# Supplementary Note: Side-Chain Replacements in a Minibinder Against Bullifex Holo-[Acyl-Carrier-Protein] Synthase

Target, holo-[acyl-carrier-protein] synthase from Bullifex (possibly one domain of it): MLSTGIDIVKNSRFDNISDRLRDHLFTDYEIENSNGKSEYYASRFASKEAFVKALGTGFIKNITPKCIEVRKNSNNQPYLVLTKDILDMIGSREVSLSISHEKEYSVAMVVIS

Starting binder, a minibinder of 77 residues: QKKINFDFLNLDDEEFLRKLLSRFPPPTKEQTEAIEQFVRLLFSPLKQERKKYGFTKEEARGIIKKSIAAFFKILNQ

Folding the sequences together gives this model.
């Protein structure tokens, strides 16, 4: 059975975000690699939202935005790094992430298969 | 072969989506169900974001095209 989630985020939502909000939503790795760009943050937030939608939980006590880290491999393909607790919930299923951009928006789709 | 159910779409969006889907190999029965569920999930946030951000028809259809292509890539892996 496939579980899917999609989220769409306007890039400007992440213009000049506070350090407190940034540190709440993003891992140190993500912040260090952002160059402060709104599109970078918007796409990562959309990815995390899409993932928790696919998982079926939303963000809850043990599943926070910092539990989900977005990375890109050497071919610039996005993937997720997840905490052990989330990996245990997924079990042997695979997680696929797609990020795209349309004008001023970032779109993320997650499939758990 | 069961027809994909798009009763939740207006006629313009249904016509667009059927034309787009015709570019891909015919789905299996299991794939048909997955596609229907995916389309429902895709169109729900697009409808809400259109109200909130004023998406043009072209912007929405661009998102749909990219999302469908990505989904079929996953289905055929």
């Amino acid at each position: 059975m496939l579980s899917t989630g999609i989220d769409i985020v306007k890039n400007s939502r992440f213009d000049n975000i506070s350090d407190r909000l940034r540190d709440h939503l993003f891992t140190d790795y993500e912040i260090e690699n952002s160059n402060g760009k709104s599109e970078y943050y918007a796409s990562r937030f959309a990815s995390k939202e899409a993932f928790v939608k696919a998982l079926g939980t939303g963000f809850i006590k043990n599943i926070t935005p910092k539990c989900i880290e977005v990375r890109k491999n050497s071919n610039n393909q996005p993937y997720l790094v997840l905490t052990k607790d989330i990996l245990d919930m997924i079990g042997s299923r695979e997680v696929s992430l797609s990020i795209s951009h349309e004008k001023e928006y970032s779109v993320a789709m997650v499939v758990i298969s | 072969q069961k027809k994909i159910n798009f009763d939740f779409l207006n006629l313009d969006d249904e016509e667009f989506l059927r034309k787009l889907l015709s570019r891909f190999p015919p789905p299996t029965k299991e794939q048909t169900e997955a596609i229907e569920q995916f389309v429902r999930l895709l169109f729900s946030p697009l409808k809400q974001e259109r109200k909130k951000y004023g998406f043009t028809k072209e912007e929405a259809r661009g998102i749909i095209k990219k999302s469908i292509a990505a989904f079929f890539k996953i289905l055929n892996q």

## The site and the starting interface

Every structure and every binding effect described here is computed, not measured, and whether any of these designs really binds is unknown.

The target site is built mainly from strands. One stretch, T4 to K10, offers the greasy side chains of I6 and I8 beside the polar T4 and D7. A second, S96 to V111, offers M109, V107 and V111 along with Y105 and the charged E102. K103 sits in a loop, K53 and R13 lie on helices, and M1 and L2 form a loop at the chain's start.

The binder meets this surface with two helices. On helix 2, F38, L41, L42, L46 and E49 lie along T4, I6 and I8, with F38 also reaching M109, and Y53 touches K10 and Y105. F55, in the following loop, touches Y105. On helix 3, E59 contacts K103, I63 contacts E102 and V107, and K66 pairs its charge with E102 while its side chain hydrogen-bonds to the backbone of H101. Further along, F71 and I74 rest on L2, S96, M109 and V111.

Each trial below is compared with the best design so far.

## Trial 1: F55M + I74L

In the binder, F55 sits in the loop against target Y105, and I74 on helix 3 touches S96 and V111. The replacements are F55M and I74L.

Computed binding goes up by a large margin, and both replacements are carried forward. M55 keeps its contact with Y105 and adds a hydrogen bond from its own backbone, while L74 stays on V111. Elsewhere, E58 now pairs with K103. The flexible methionine may suit Y105 better than a rigid ring, but the trial does not separate the two changes.

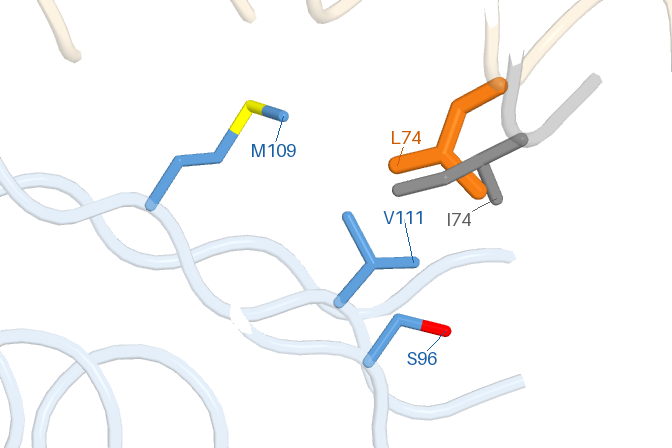
Close-up of I74L near target residues S96, M109 and V111, with the old side chain in gray, the new one in orange and the target's residues in blue. These views use one predicted model apiece and draw its polar contacts as dashes; a bond that most other predictions lack is treated as absent in the text.

## Trial 2: E49Y + M55Y

Binder E49, on helix 2, lies against I8 and Y105; M55 touches Y105 and hydrogen-bonds to it through its backbone. Tyrosine replaces both.

The result is a large drop in computed binding, so E49 and M55 stay. The model does not place either tyrosine reliably, and the contacts therefore cannot say why. Two bulky rings may simply be too much for this spot.

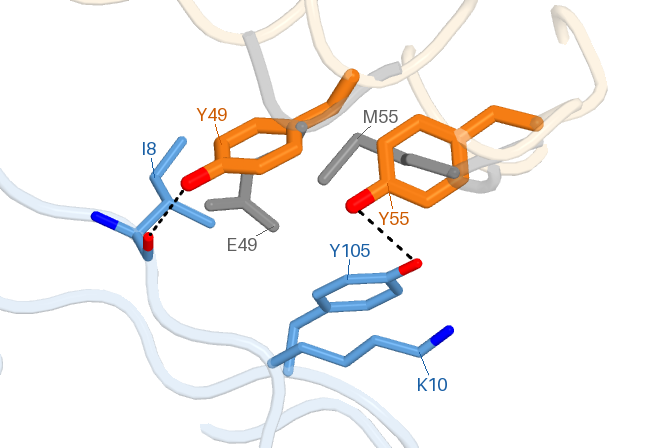
Close-up of E49Y and M55Y near target residues I8, K10 and Y105.

## Trial 3: E59R + A70T

E59 opens helix 3 beside K103 and Y105, with its negative charge uncomfortably near target E104. A70, lower on the same helix, makes only slight contact with S98 and M109. The replacements are E59R and A70T.

Computed binding is about level, and the best design so far is unchanged. R59 pairs with E104, hydrogen-bonds to the backbone of E102 and still touches K103; T70 touches M109. Meanwhile L41, P45 and E49 lose contacts with T4 and I8, which may offset the new charge pairing.

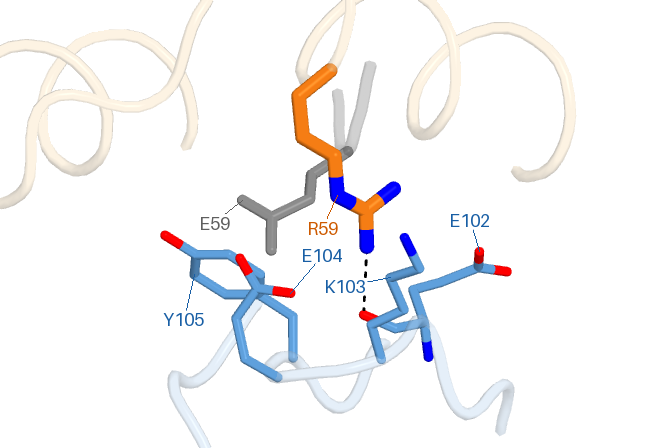
Close-up of E59R near target residues E102, K103, E104 and Y105.

## Trial 4: L41Y + K66V

L41, on helix 2, touches T4. K66, on helix 3, forms a salt bridge with E102 and hydrogen-bonds to the backbone of H101. They become Y41 and V66.

Computed binding goes down, and neither replacement is kept. Y41 still touches T4, but V66 reaches only S100. Valine has no charge to offer E102, a likely part of the loss, though L41Y may contribute.

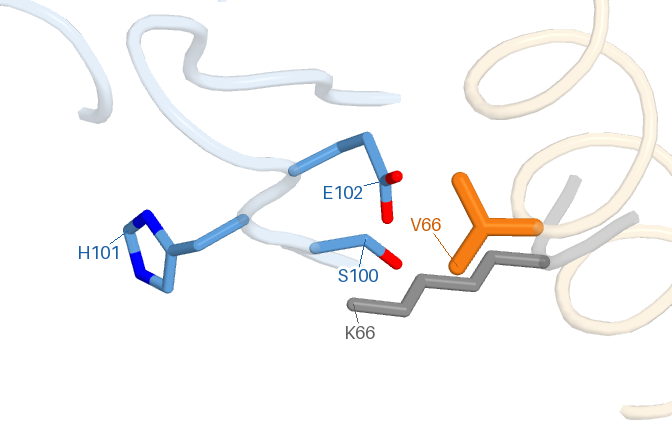
Close-up of K66V near target residues S100, H101 and E102.

## Trial 5: L41I + K66Y + F71H

The same L41 and K66 are replaced again, now by isoleucine and tyrosine, and F71, which sits on M109 from helix 3, becomes histidine.

Down goes computed binding, and by a large amount; the best design so far stands. I41 shifts to I6. Y66 hydrogen-bonds to S98 and touches S100 and V107, yet gives up the pairing with E102, and H71 hardly meets T4 or M109. Losing the lysine's charge and putting a polar ring near M109 are both plausible causes, and the trial cannot rank them.

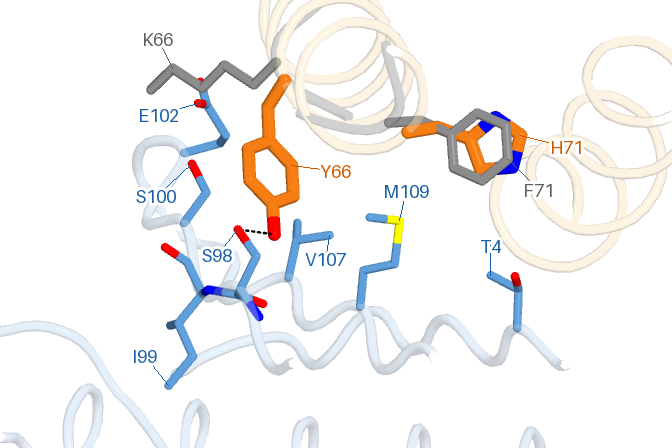
Close-up of K66Y and F71H near target residues T4, S98, I99, S100, E102, V107 and M109.

## Trial 6: E49F + E59R

Here E49, against I8 and Y105, becomes phenylalanine, and E59, beside K103 and Y105 and close to the like-charged E104, becomes arginine.

Computed binding falls far below the best design so far, which is retained. Neither new side chain has a reliable modelled position, so the contacts give no explanation. E59R holds level when paired with A70T in trial 3, which points suspicion toward E49F without proving it.

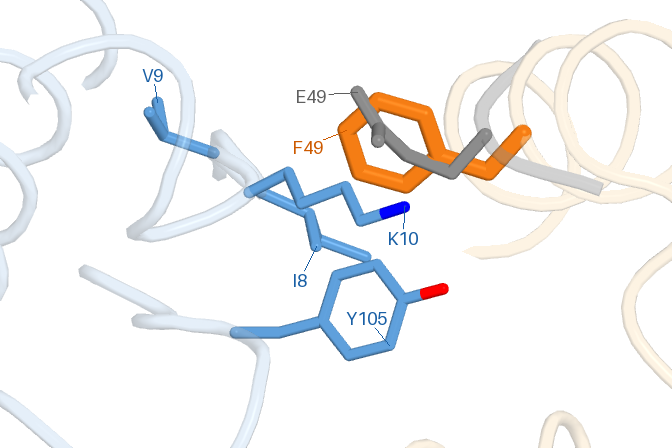
Close-up of E49F near target residues I8, V9, K10 and Y105.

## Trial 7: L46M + E59K + S67A

L46, on helix 2, rests on I8. E59 has the surroundings just described, and S67, on helix 3, only grazes V107. The replacements are methionine, lysine and alanine.

This trio brings a large fall in computed binding and is dropped. M46 still meets I8, K59 pairs with E104 and keeps Y105, and A67 remains a marginal neighbor of V107 and M109. F38, L41 and E49 each lose a contact with T4 or I8, but these changes do not explain so large a fall.

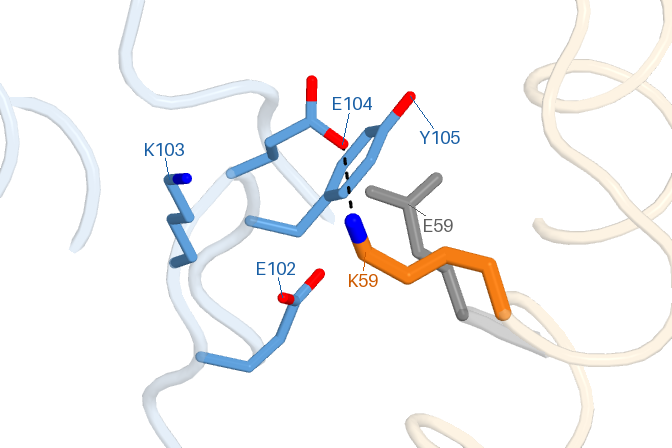
Close-up of E59K near target residues E102, K103, E104 and Y105.

## Trial 8: P45Q

P45, on helix 2, lies against target I8. Glutamine replaces it, alone.

Computed binding goes up plainly, and Q45 is carried forward. It still touches I8, adds D7, and its side chain hydrogen-bonds to the backbone of I8. Proline's side chain cannot make such a bond, which probably accounts for the gain.

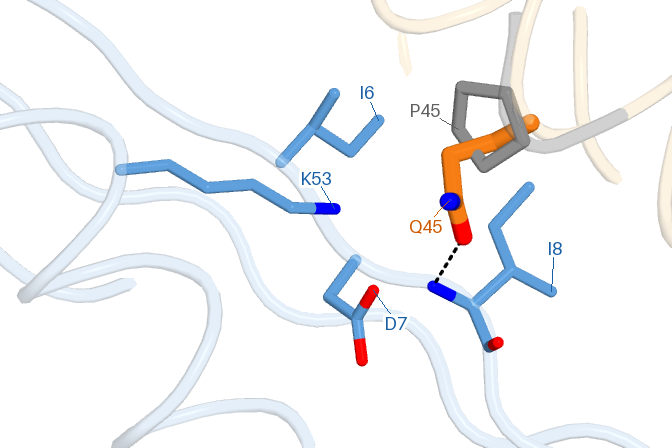
Close-up of P45Q near target residues I6, D7, I8 and K53.

## Trial 9: L41E + E59D + F71L

In the best design so far, L41 makes light contact with T4, G5 and I6; E59 touches Y105 near the like-charged E104; and F71 covers T4, M109 and V111. The replacements are L41E, E59D and F71L.

Another plain rise in computed binding follows, and all three are carried forward. E41 forms a salt bridge with K53 while resting on I6. D59 pairs with K103, though it now sits near E102, another acid. L71 has lighter contact than F71 had. The two new charge pairs are the likeliest source of the gain, but the share of each replacement is unknown.

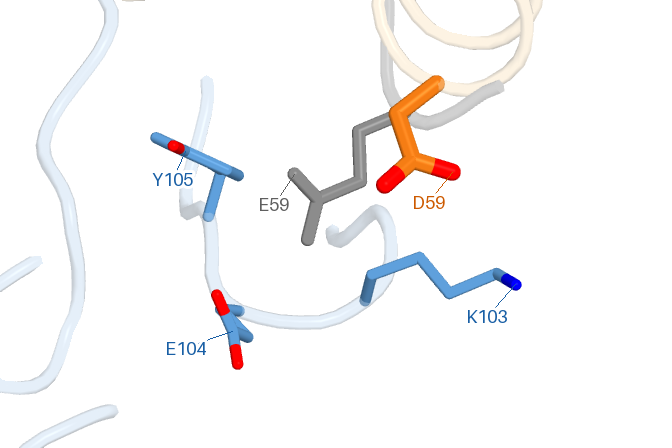
Close-up of E59D near target residues K103, E104 and Y105.

## Trial 10: A34V + T56P

A34, on helix 2, touches L2 in the target's first loop; T56, in the binder's loop, has no lasting target contact. They become valine and proline.

Computed binding hardly moves, and the best design so far stays. V34 reaches T4 as well as L2, while L74 loses L97. P56 remains away from the target. A slightly larger greasy side chain seems to be tolerated at 34.

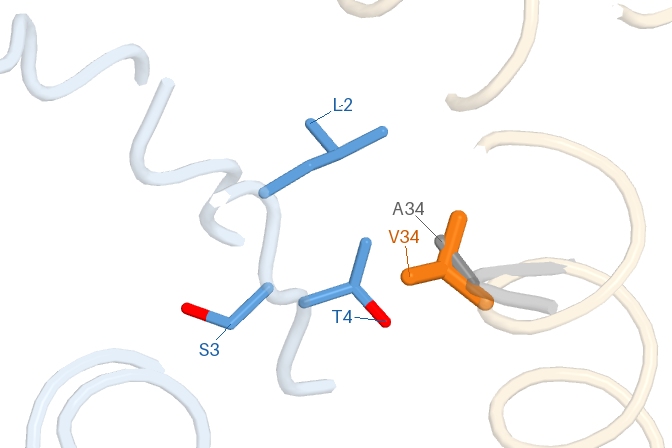
Close-up of A34V near target residues L2, S3 and T4.

## Trial 11: K29E + A34V + T56P

The previous pair returns with K29E added. K29, on helix 2, has no lasting contact with the target, and A34 again starts on L2.

The outcome is again level with the best design so far, which is kept. V34 touches L2 and T4, and E29 and P56 touch nothing for long. Reversing the charge at 29 appears to matter little, as expected for a residue off the interface.

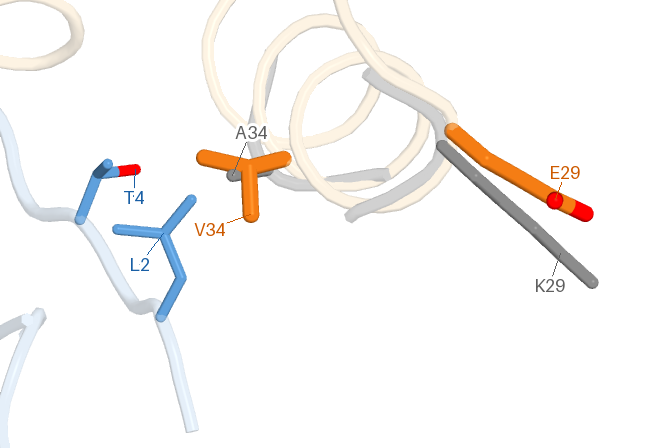
Close-up of A34V and K29E near target residues L2 and T4.

## Trial 12: R23K

R23 lies on helix 1, away from the target. Lysine replaces it, keeping the positive charge.

No real change appears in computed binding, and R23 stays. K23 makes no lasting target contact either, which fits the flat result.

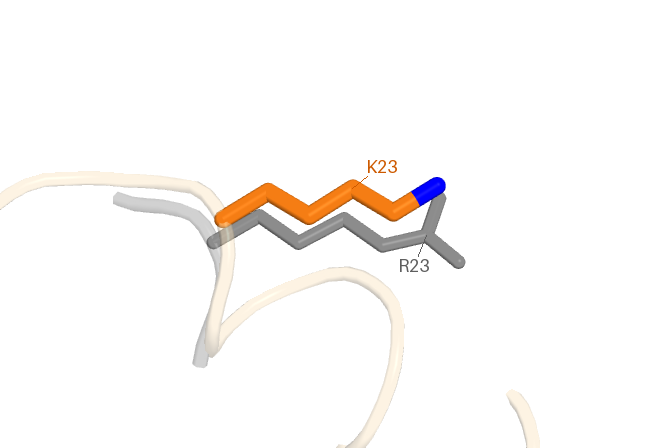
Close-up of R23K, with no target residue close enough to be drawn.

## Trial 13: E41K

E41 touches I6 and forms a salt bridge with K53. This single replacement turns its charge from negative to positive.

Computed binding goes down, so E41 remains. K41 hydrogen-bonds to the backbone of T4, but it cannot pair with K53, which is also positive. That lost attraction is the probable reason.

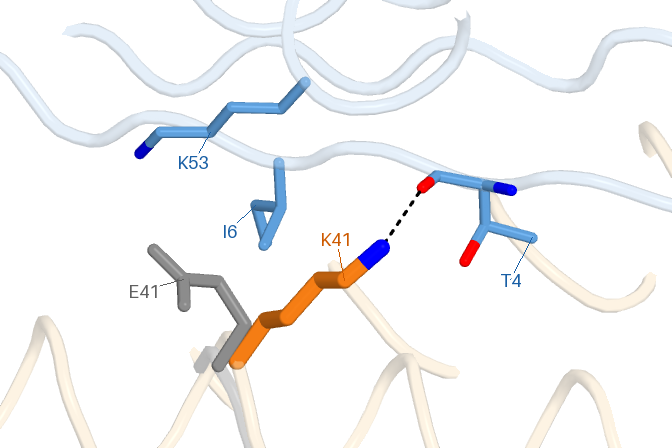
Close-up of E41K near target residues T4, I6 and K53.

## Trial 14: E30L + E41Y + L46M

E30, on helix 2, touches L2 and hydrogen-bonds to its backbone; E41 pairs with K53 and touches I6; L46 sits on I8. They become leucine, tyrosine and methionine.

A large drop in computed binding rules the trio out. L30 keeps L2 without the hydrogen bond, Y41 touches K53 without a salt bridge, and M46 stays on I8. Losing two polar interactions probably hurts, though the trial cannot apportion the damage.

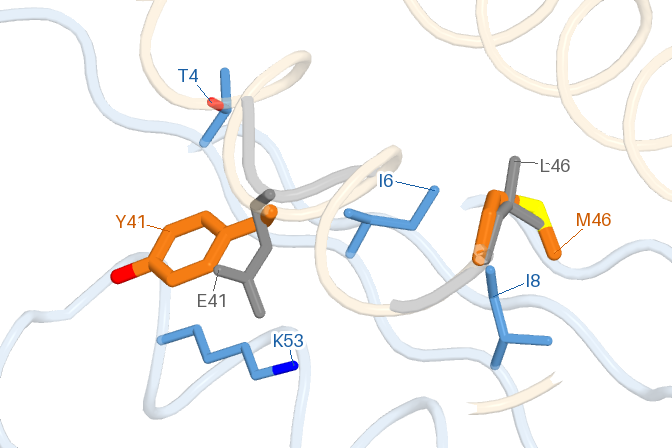
Close-up of E41Y and L46M near target residues T4, I6, I8 and K53.

## Trial 15: L71I

L71, on helix 3, has light contact with T4, M109 and V111. Isoleucine replaces it.

Computed binding stays about where it is, and so does L71. I71 settles on T4 alone. The two side chains are similar in size and greasiness, which may be why the exchange is neutral.

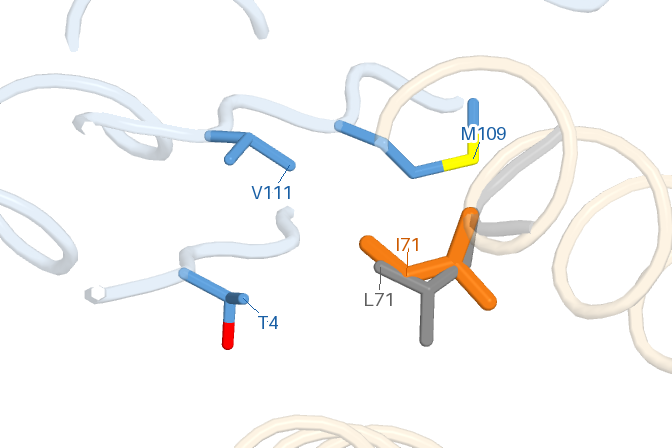
Close-up of L71I near target residues T4, M109 and V111.

## Trial 16: A34V + K47R

A34V appears once more, starting from the contact with L2, now beside K47R. K47 is on helix 2 without lasting target contact.

The pair leaves computed binding essentially unchanged and is not adopted. V34 again spans L2 and T4, L74 again loses L97, and R47 stays clear of the target. K47R also preserves the charge, so little effect is expected from it.

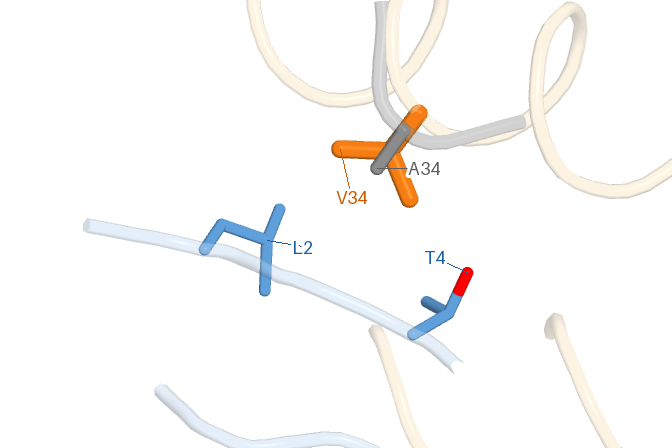
Close-up of A34V near target residues L2 and T4.

## Trial 17: Q45I + I63W

Q45 hydrogen-bonds through its side chain to the backbone of I6 and I8. I63, on helix 3, sits among I8, E102, Y105 and V107. Isoleucine and tryptophan replace them.

Computed binding drops steeply, and the best design so far holds. I45 touches I6 and I8 but cannot hydrogen-bond through its side chain; W63 loses I8, and K66 loses its bond to the backbone of H101. The missing hydrogen bonds and the bulk of tryptophan are both reasonable suspects.

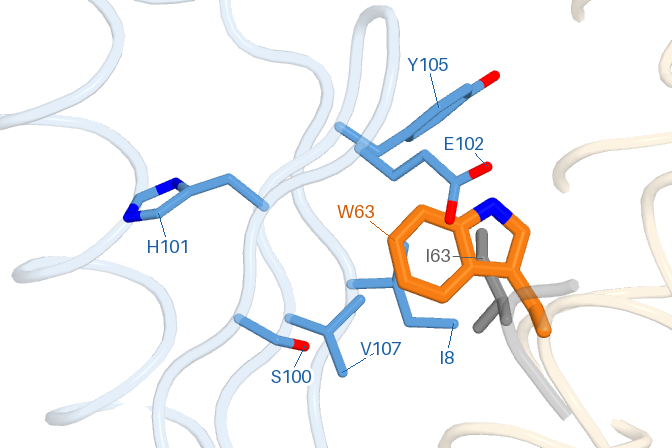
Close-up of I63W near target residues I8, S100, H101, E102, Y105 and V107.

## Trial 18: L42R

L42, on helix 2, rests on target I6. Arginine takes its place, with no other change.

The loss in computed binding is large, and L42 is kept. R42 has no dependable modelled position. A charged side chain is a poor match for greasy I6, the likely reason.

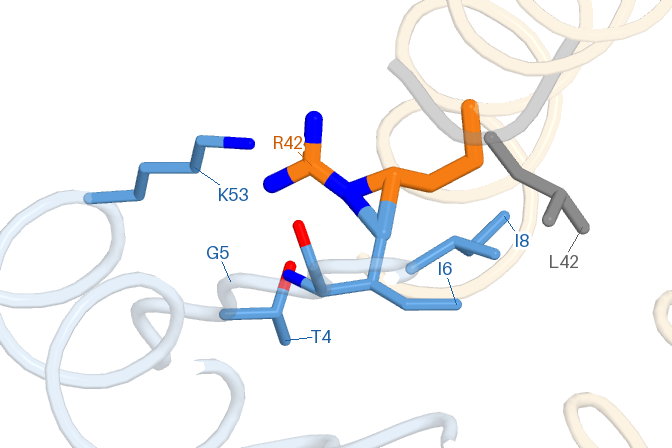
Close-up of L42R near target residues T4, G5, I6, I8 and K53.

## Trial 19: E41D + L46M + L75K

E41 pairs with K53 and touches I6, L46 covers I8, and L75, on helix 3, contacts L2 and V111. The replacements are aspartate, methionine and lysine.

Computed binding goes far down, leaving the best design so far in place. D41 keeps both contacts of E41, and M46 keeps I8, but K75 holds L2 and loses V111. Placing a charge beside greasy V111 may contribute; the retained contacts offer no other clear cause.

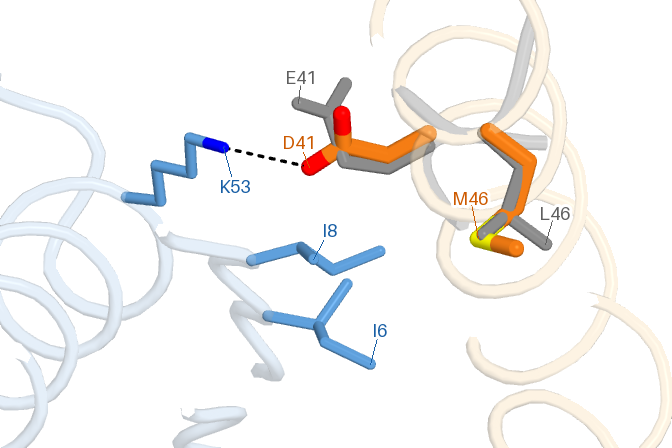
Close-up of E41D and L46M near target residues I6, I8 and K53.

## The overall best design

The design from trial 9 is the overall best, with computed binding far above the start. It carries L41E, P45Q, F55M, E59D, F71L and I74L.

Final binder: QKKINFDFLNLDDEEFLRKLLSRFPPPTKEQTEAIEQFVRELFSQLKQERKKYGMTKEDARGIIKKSIAALFKLLNQ

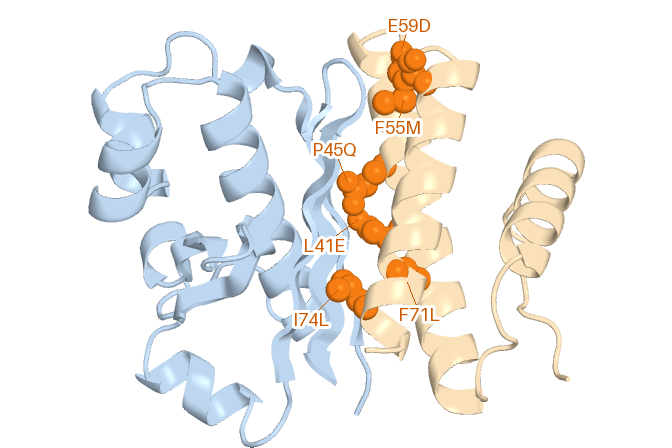
The whole final complex, with the target in pale blue, the binder in pale orange and the side chains that differ from the start as orange spheres.

## What this target wants from a binder

The predictions favor a greasy helix 2 face against I6 and I8, edged with well-placed polar groups. Leucine at 42 is the firmest case, since arginine alone costs a great deal. Leucine at 46 also looks preferable: methionine there appears in three large drops, but never by itself. At 45, glutamine beats proline on its own, apparently by bonding to the target's backbone. At 41, an acid facing K53 is favored over lysine, though aspartate is untested alone.

Around Y105, the predictions favor glutamate at 49 and methionine at 55. Aromatic replacements at 49 occur only in steep losses, always with a partner. Position 59 is less settled: aspartate arrives in a winning trio, while arginine and lysine give mixed or poor results in combinations.

On helix 3, lysine at 66 suits E102, and both uncharged replacements accompany losses. Isoleucine at 63 is favored over tryptophan, with the same caution about partners. Near M109 and V111, greasy side chains at 71, 74 and 75 are the predicted choice; leucine and isoleucine are interchangeable at 71.

Positions 23, 29, 47 and 56 lie off the interface and seem tolerant of the changes tried, as does 34 at its edge. What the predictions advise against is a charge set against the isoleucines, a positive charge facing K53, and the loss of side chains that bond to the target's backbone.